# Shaping a minibinder to the surface of RecX

The binder covers a largely helical surface of the regulatory protein RecX from Megasphaera, where positively charged arginines and lysines lie among aromatic side chains. All structures and outcomes here are model predictions, and none comes from an experiment.

Target sequence: MINKEVYGKALRYLQVRFLSEGELVQKLNRYGAVEGDIAAVINKLKQERFIDDQRLALAVAEQYMKKKQYGRLYIVHKLKRRYLPIPSILSSLNERDIACQLVKKKFLQDDVDKKKIARYLTNRGFSVSIISEILHEYLY

The 84-residue starting binder, our initial lead: DAIEEIEELFDEFREIKRELESNEDFNIFNADEFDAIEEIKDQYRRLRRRGMSREELRDFLQEARKEIRSGIQELRQMLDELNN

This is the structural model for those sequences.
């Protein structure tokens, strides 16, 4: 049995923003809906395709990937903060090329401090293996 | 008007975000203000596409501008601390 008031509130949240299942649960909890009503409403909205975590995760990951400003760890962090799965498309992120271009643009001087490069790439969510590859190039 | 003002705030946010992200000492994992402002931007774009009732528009724009200004102020303080 569906609580019509909770269902209507959920639809209003979704009209304002695409939400993950987890995000919508949190908003309905804050609204004061009871757990059983939330579960029933969530199941109905999934059946009606008003929420689709796989589709949203894909859209979110693509937005970050195409900016070519972020490492894989940061994109995973953003997905997790929205209660989203890690979409397979993230495996196609050319992390090394992005890191190389960022370092090249940011550090134009010949006397570049490797610690600054490592800190910069770490702060942008690049994997340790990629950072190691970049730093190795600056050694030789 | 209110629409023009919020779009100027989004431009200001984009600029300060770019400045912060270009600073090697800035850890982008720590900027919750990015998420907060991006969420408001998503809401704004969706409401603009759908069309807004007069009441929805007034309420949204009043709250949104206030929150965006607060977030930008926090981000500017972060940038100032990094530069000083």
């Amino acid at each position: 049995m569906i609580n019509k008031e909770v269902y209507g509130k959920a639809l209003r949240y979704l009209q304002v923003r695409f939400l993950s299942e987890g995000e919508l649960v949190q908003k309905l909890n804050r609204y004061g809906a009871v757990e059983g009503d939330i579960a029933a409403v969530i199941n109905k909205l999934k059946q009606e395709r008003f929420i689709d975590d796989q589709r949203l995760a894909l859209a979110v990951a693509e937005q970050y990937m195409k900016k070519k400003q972020y490492g894989r760890l940061y994109i995973v962090h953003k997905l997790k903060r929205r209660y989203l799965p890690i979409p397979s498309i993230l495996s196609s992120l050319n992390e090394r090329d992005i890191a190389c271009q960022l370092v090249k643009k940011k550090f134009l001087q010949d006397d570049v401090d490797k610690k600054k490069i490592a800190r910069y790439l770490t702060n942008r969510g690049f994997s340790v293996s990629i950072i190691s590859e970049i730093l190795h190039e600056y050694l030789y | 008007d209110a629409i023009e003002e919020i779009e100027e705030l989004f431009d200001e946010f984009r600029e300060i975000k770019r400045e912060l992200e270009s600073n090697e000492d800035f850890n982008i994992f720590n900027a919750d203000e990015f998420d907060a402002i991006e969420e408001i931007k998503d809401q704004y774009r969706r409401l603009r596409r759908r069309g807004m009732s007069r009441e929805e528009l007034r309420d949204f724009l009043q709250e949104a501008r206030k929150e965006i200004r607060s977030g930008i102020q926090e981000l500017r303080q972060m940038l100032d601390e990094l530069n000083n």

## The second helix and the loop before it

Q: What does I40→V do in the binder's second helix?

A: The prediction is essentially unchanged, and the lead stays. Neither side chain keeps a steady hold on the target, so dropping a methyl group probably matters little.

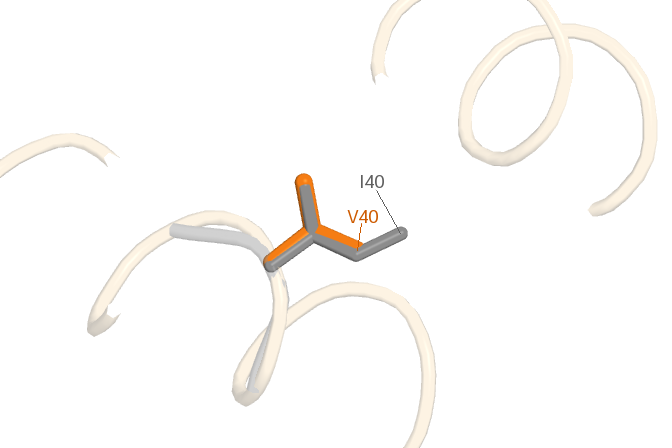
I40→V, with no target residue near enough to draw; close-ups show old side chains in gray, new ones in orange and target residues in blue. Here and below, any dashes link polar atoms that lie close in one sampled model; the description keeps to bonds found in a majority of the models.

Q: How does D25→E fare in the loop?

A: It comes out far behind in the prediction. D25 forms a salt bridge with target R119. Glutamate keeps the charge but adds length, and the model finds no reliable placement for the binder.

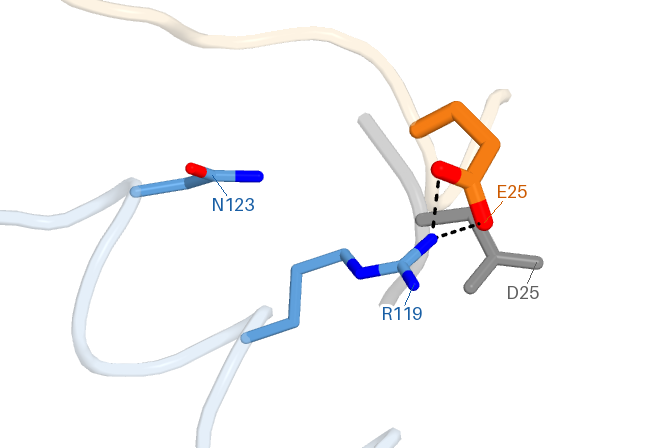
D25→E beside target R119 and N123.

Q: And D25→L?

A: Predicted binding is much worse, again without a dependable pose. Leucine cannot pair with target R119. Together, these rounds suggest that both aspartate's charge and its short reach matter.

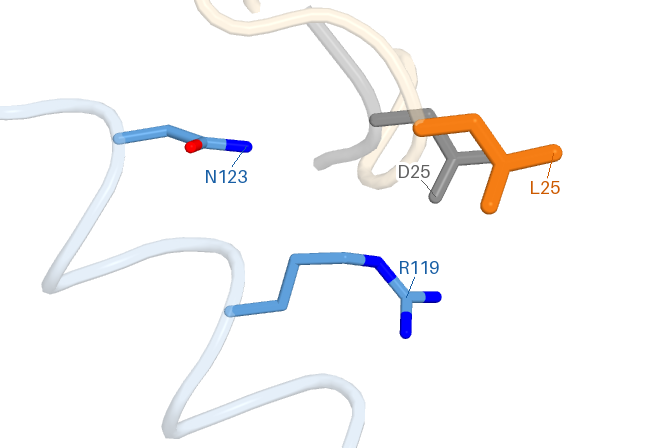
D25→L, overlaid on the earlier pose, with target R119 and N123.

Q: What about F26→T/E39→D, in the loop and second helix?

A: The pair falls far behind in the prediction. In the lead, F26 makes a backbone hydrogen bond to target R124, while E39 rests against target R17 and pairs with K27. A shorter acid might not reach, but the variant's placement is uncertain and neither substitution can be singled out.

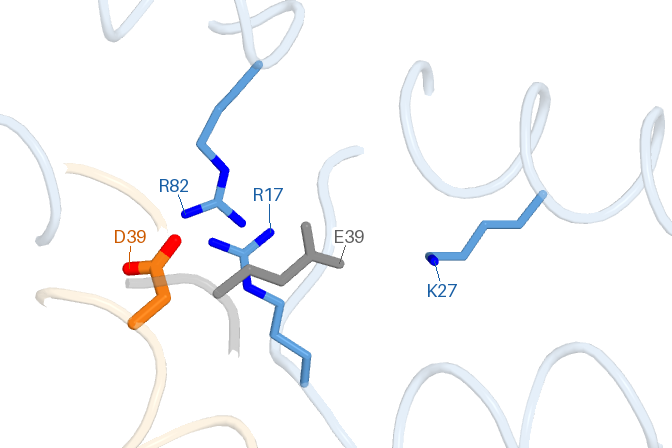
E39→D, overlaid on the earlier pose, with target R17, K27 and R82.

Q: How does K17→P/N23→L, in the first helix and loop, compare?

A: It is predicted to bind much worse, with no trustworthy pose. Binder K17 sits near the like charge of target K67, and N23 makes a backbone hydrogen bond to target R124. Any relief from repulsion may be outweighed by proline disrupting the helix or leucine altering the loop.

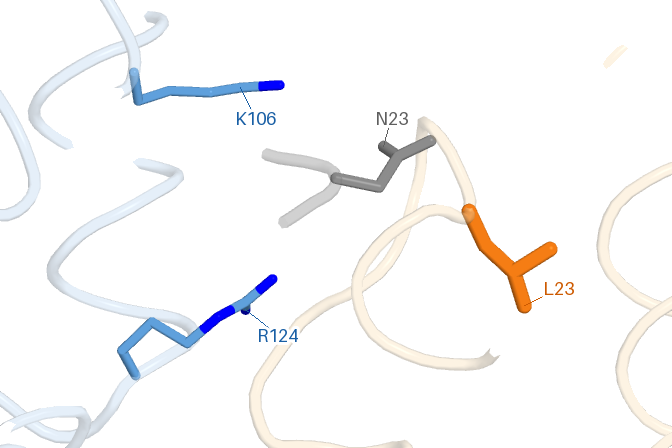
N23→L, overlaid on the earlier pose, with target K106 and R124.

Q: What follows from F29→Y in the loop?

A: The design lands far behind in the prediction and has no convincing placement. F29 nestles against target L73, Y74, H77 and G125. Tyrosine's extra hydroxyl may be too bulky or polar there.

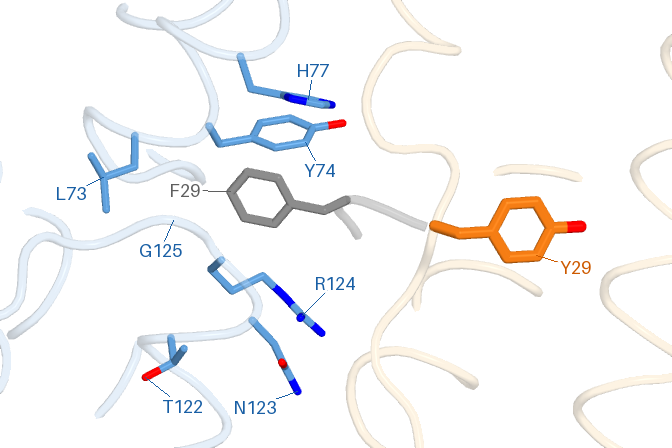
F29→Y, overlaid on the earlier pose, with target residues including L73, Y74, H77 and G125.

Q: What does N23→E do on its own?

A: Predicted binding is far worse, and the model cannot dock it reliably. An acid might seem suited to this basic surface, but N23 bonds to target R124 through the backbone, so asparagine may help set the loop's shape.

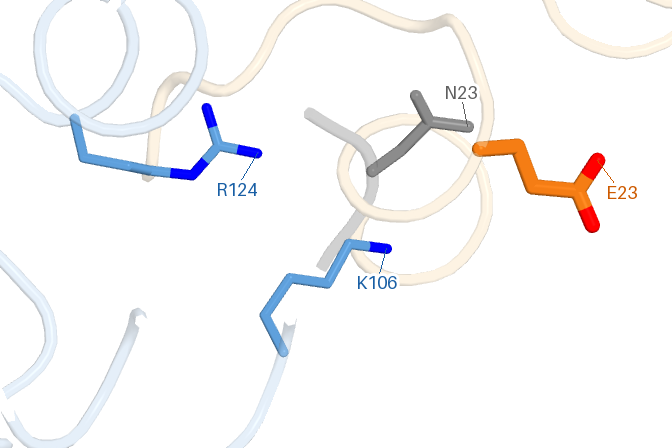
N23→E, overlaid on the earlier pose, with target K106 and R124.

## The loop and the helices that follow

Q: How does I28→P/D59→H fare, in the loop and third helix?

A: It comes out ahead in the prediction and becomes the current lead. I28 lies against target Y70, Y74 and R124 and bonds backbone to backbone with N123; proline keeps only Y74. D59 has no lasting contact, whereas histidine packs against and hydrogen-bonds to target R12.

The binder also shifts. Its E21 leaves target Y70 and R124, its F29 gains target N123, and its D32 pairs with target K78 and leans on R81. A stiffer loop, the new histidine contact or both could explain the gain.

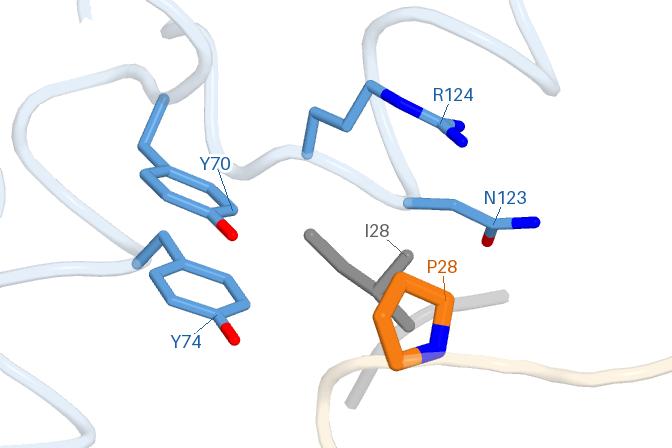
I28→P with target Y70, Y74, N123 and R124.

Q: What about A36→Y/A64→I, in the second and third helices?

A: The prediction puts it far behind the current lead. Tyrosine presses on target R17, which A36 only grazes, and isoleucine touches target V16 as A64 does. However, binder E39 stops packing on target R17, and binder F60 loses target Q15. The added bulk may crowd out these neighbors.

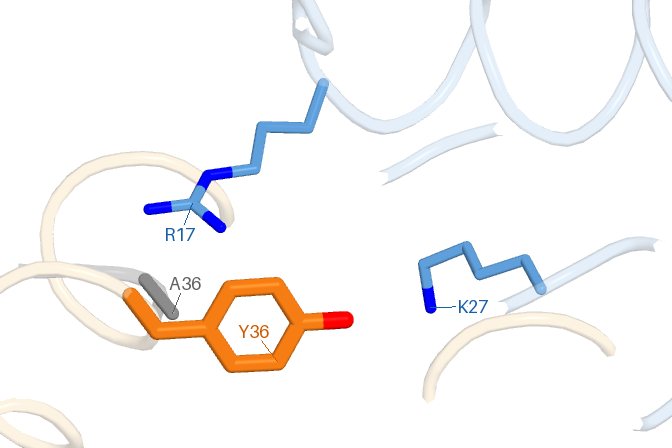
A36→Y beside target R17 and K27.

Q: How does F29→L/E39→P compare?

A: It is predicted to bind worse. Leucine keeps target Y74 and H77 but loses F29's contacts with N123 and G125 and its backbone bond to K78. Proline still touches target R17 but gives up E39's salt bridges to R17 and R82. Binder E67 now pairs with target R17, apparently without making up the loss.

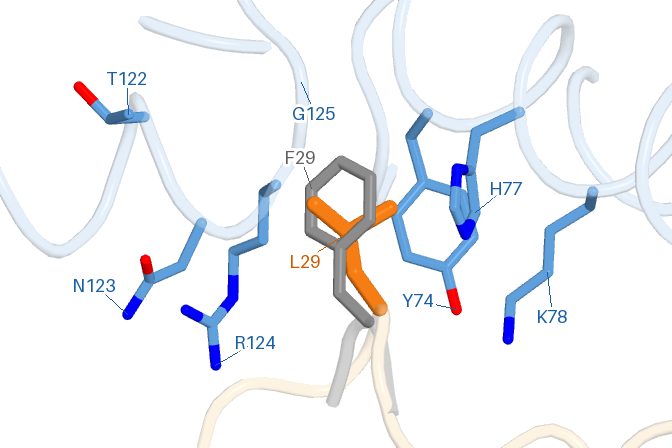
F29→L with target residues including Y74, H77, K78 and N123.

Q: What happens with E39→R/E63→R, in the second and third helices?

A: Predicted binding worsens sharply, and no credible pose emerges. E39 pairs with target R17 and R82, while E63 pairs with target K9 and rests on Y13. Reversing both charges probably turns attraction into repulsion.

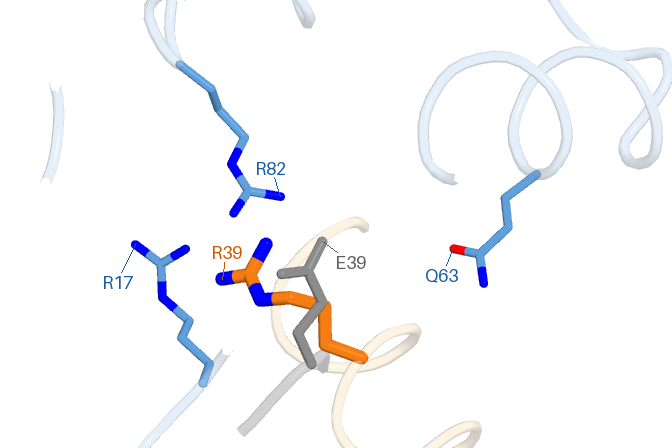
E39→R with target R17, Q63 and R82.

Q: And F29→L/Q43→L, in the loop and second helix?

A: This comes out behind in the prediction. L29 keeps target Y74, H77 and the backbone bond to K78, but again misses N123 and G125. L43 trades glutamine's hydrogen bond to the backbone of target Q15 for packing on V16, which binder I40 stops touching. Either substitution could be responsible.

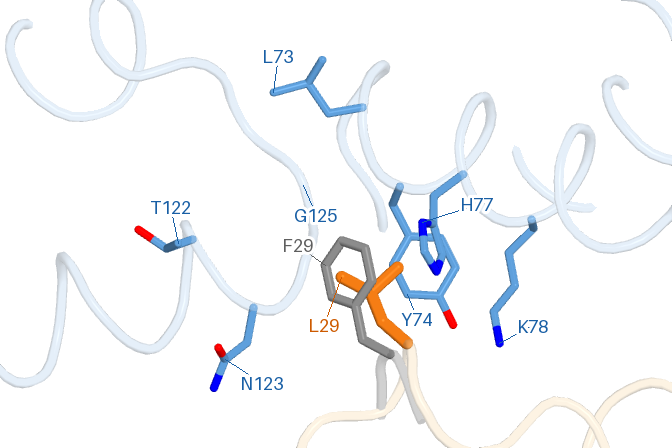
F29→L with target residues including L73, Y74, H77 and N123.

## The third helix

Q: What does A64→Q do?

A: It is predicted to bind far worse, with its placement left uncertain. A64 sits against target V16. Since the variant with isoleucine here also suffers, the likely explanation is that only a small side chain fits.

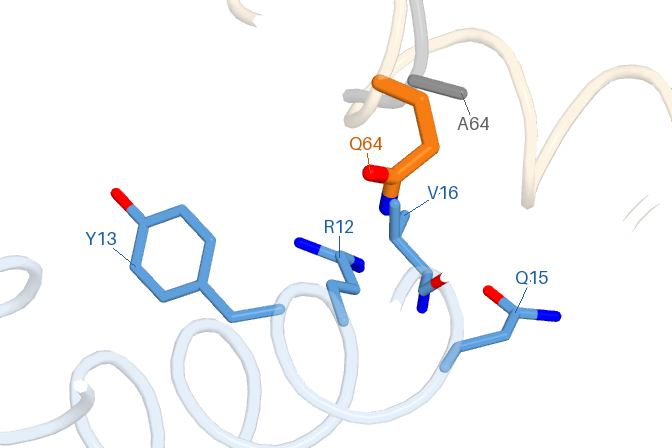
A64→Q, overlaid on the earlier pose, with target R12, Y13, Q15 and V16.

Q: How does R46→Q/F60→H fare, in the second and third helices?

A: It trails the current lead in the prediction. R46 only brushes target F18, and glutamine makes no steady contact. F60 covers target Q15 and V16; histidine keeps Q15 and hydrogen-bonds to it, but loses V16. That lost nonpolar contact is a plausible cause, though it is not tested alone.

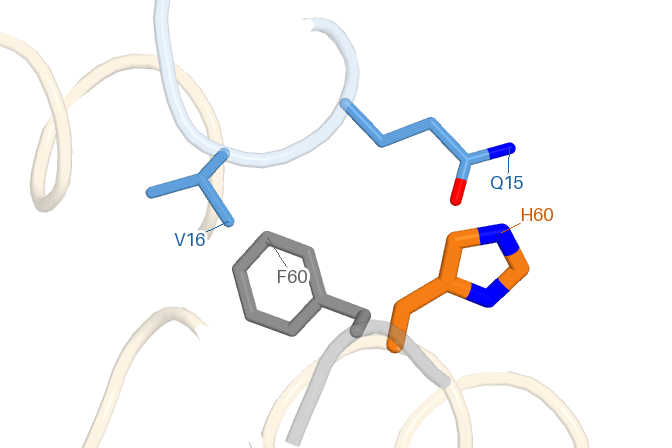
F60→H beside target Q15 and V16.

Q: What about E56→A?

A: It finishes far behind in the prediction. E56 makes a backbone hydrogen bond with target Q15, which disappears with alanine. The binder shifts, and its H59 loses the hydrogen bond to target R12, suggesting that E56 helps position this helix.

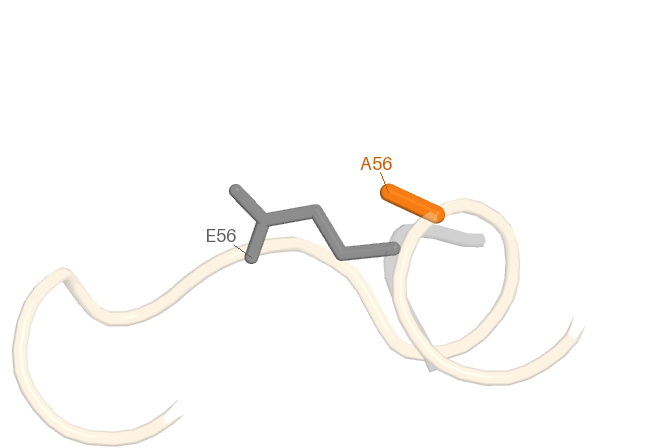
E56→A, with the old binder overlaid on the new pose and no target residue near enough to draw.

## Back at the loop

Q: What does F29→M do?

A: It is predicted to bind better and becomes the current lead. Methionine loses target G125 but keeps Y74, H77, N123 and the backbone bond to K78. It adds a backbone bond to target H77, and binder P28 gains one to K78. Its flexible, unbranched chain may fit where tyrosine is too large and leucine falls short of target N123.

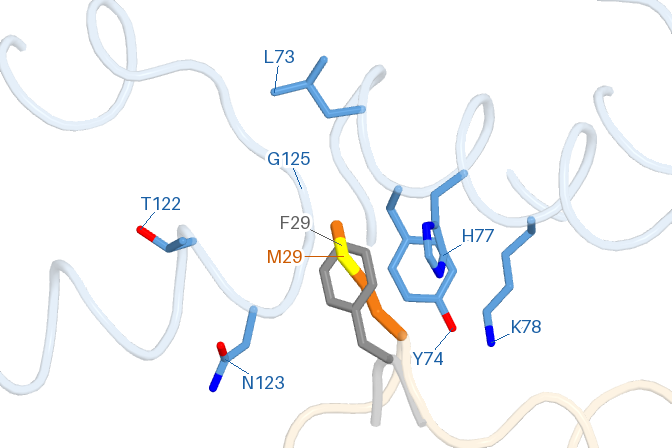
F29→M with target residues including Y74, H77, K78 and N123.

Q: And E24→D?

A: The two are about level in the prediction, so the lead stays. E24 rests against target K116 and forms a salt bridge with it, while aspartate pairs with target K106. One lysine partner seems to serve about as well as the other.

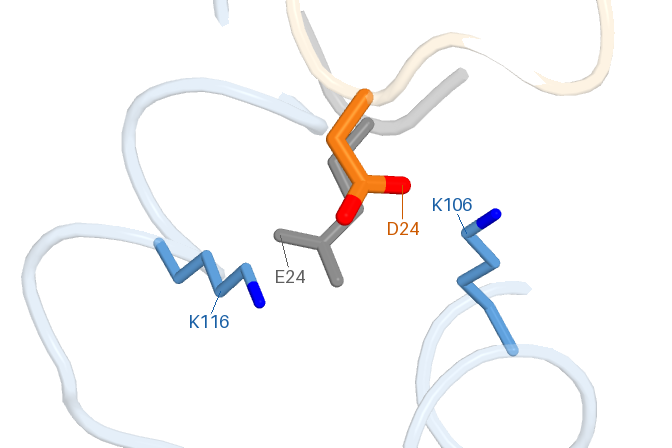
E24→D with target K106 and K116.

## What this surface asks of a binder

The best design carries I28→P/F29→M/D59→H. It has a confidently modelled interface and is predicted to bind far better than the start.

Its sequence: DAIEEIEELFDEFREIKRELESNEDFNPMNADEFDAIEEIKDQYRRLRRRGMSREELRHFLQEARKEIRSGIQELRQMLDELNN

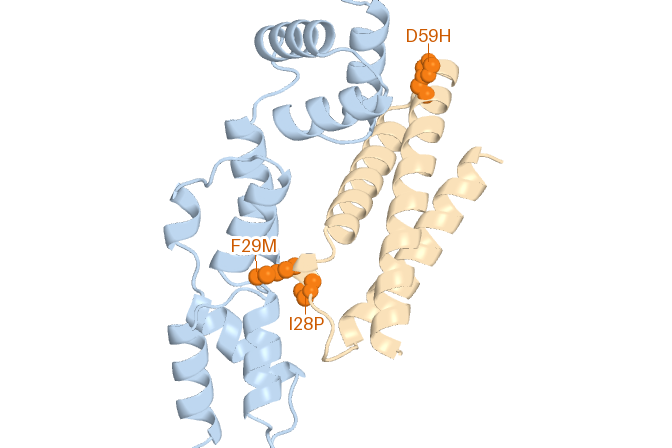
The whole final complex, with the target in pale blue, the binder in pale orange and side chains that differ from the start as orange spheres.

In the binder's loop, the predictions favor asparagine at 23, aspartate at 25 facing target R119, and flexible, nonpolar methionine at 29 against target Y74, H77 and N123. Either acid serves at 24. Proline at 28 and histidine at 59, beside target R12, are favored as a pair.

Along the helices, the favored design matches binder acids to target bases: D32 to K78 and R81, E39 to R17 and R82, E63 to K9, and E67 to K27. Binder Q43 and E56 hydrogen-bond with target Q15, while aromatic F60 and small A64 cover target V16.

The predictions argue against glutamate at binder position 23, glutamate or leucine at 25, tyrosine at 29, alanine at 56 and bulk at 64. Evidence from paired substitutions also cautions against leucine at 29 and against reversing the charges at 39 and 63.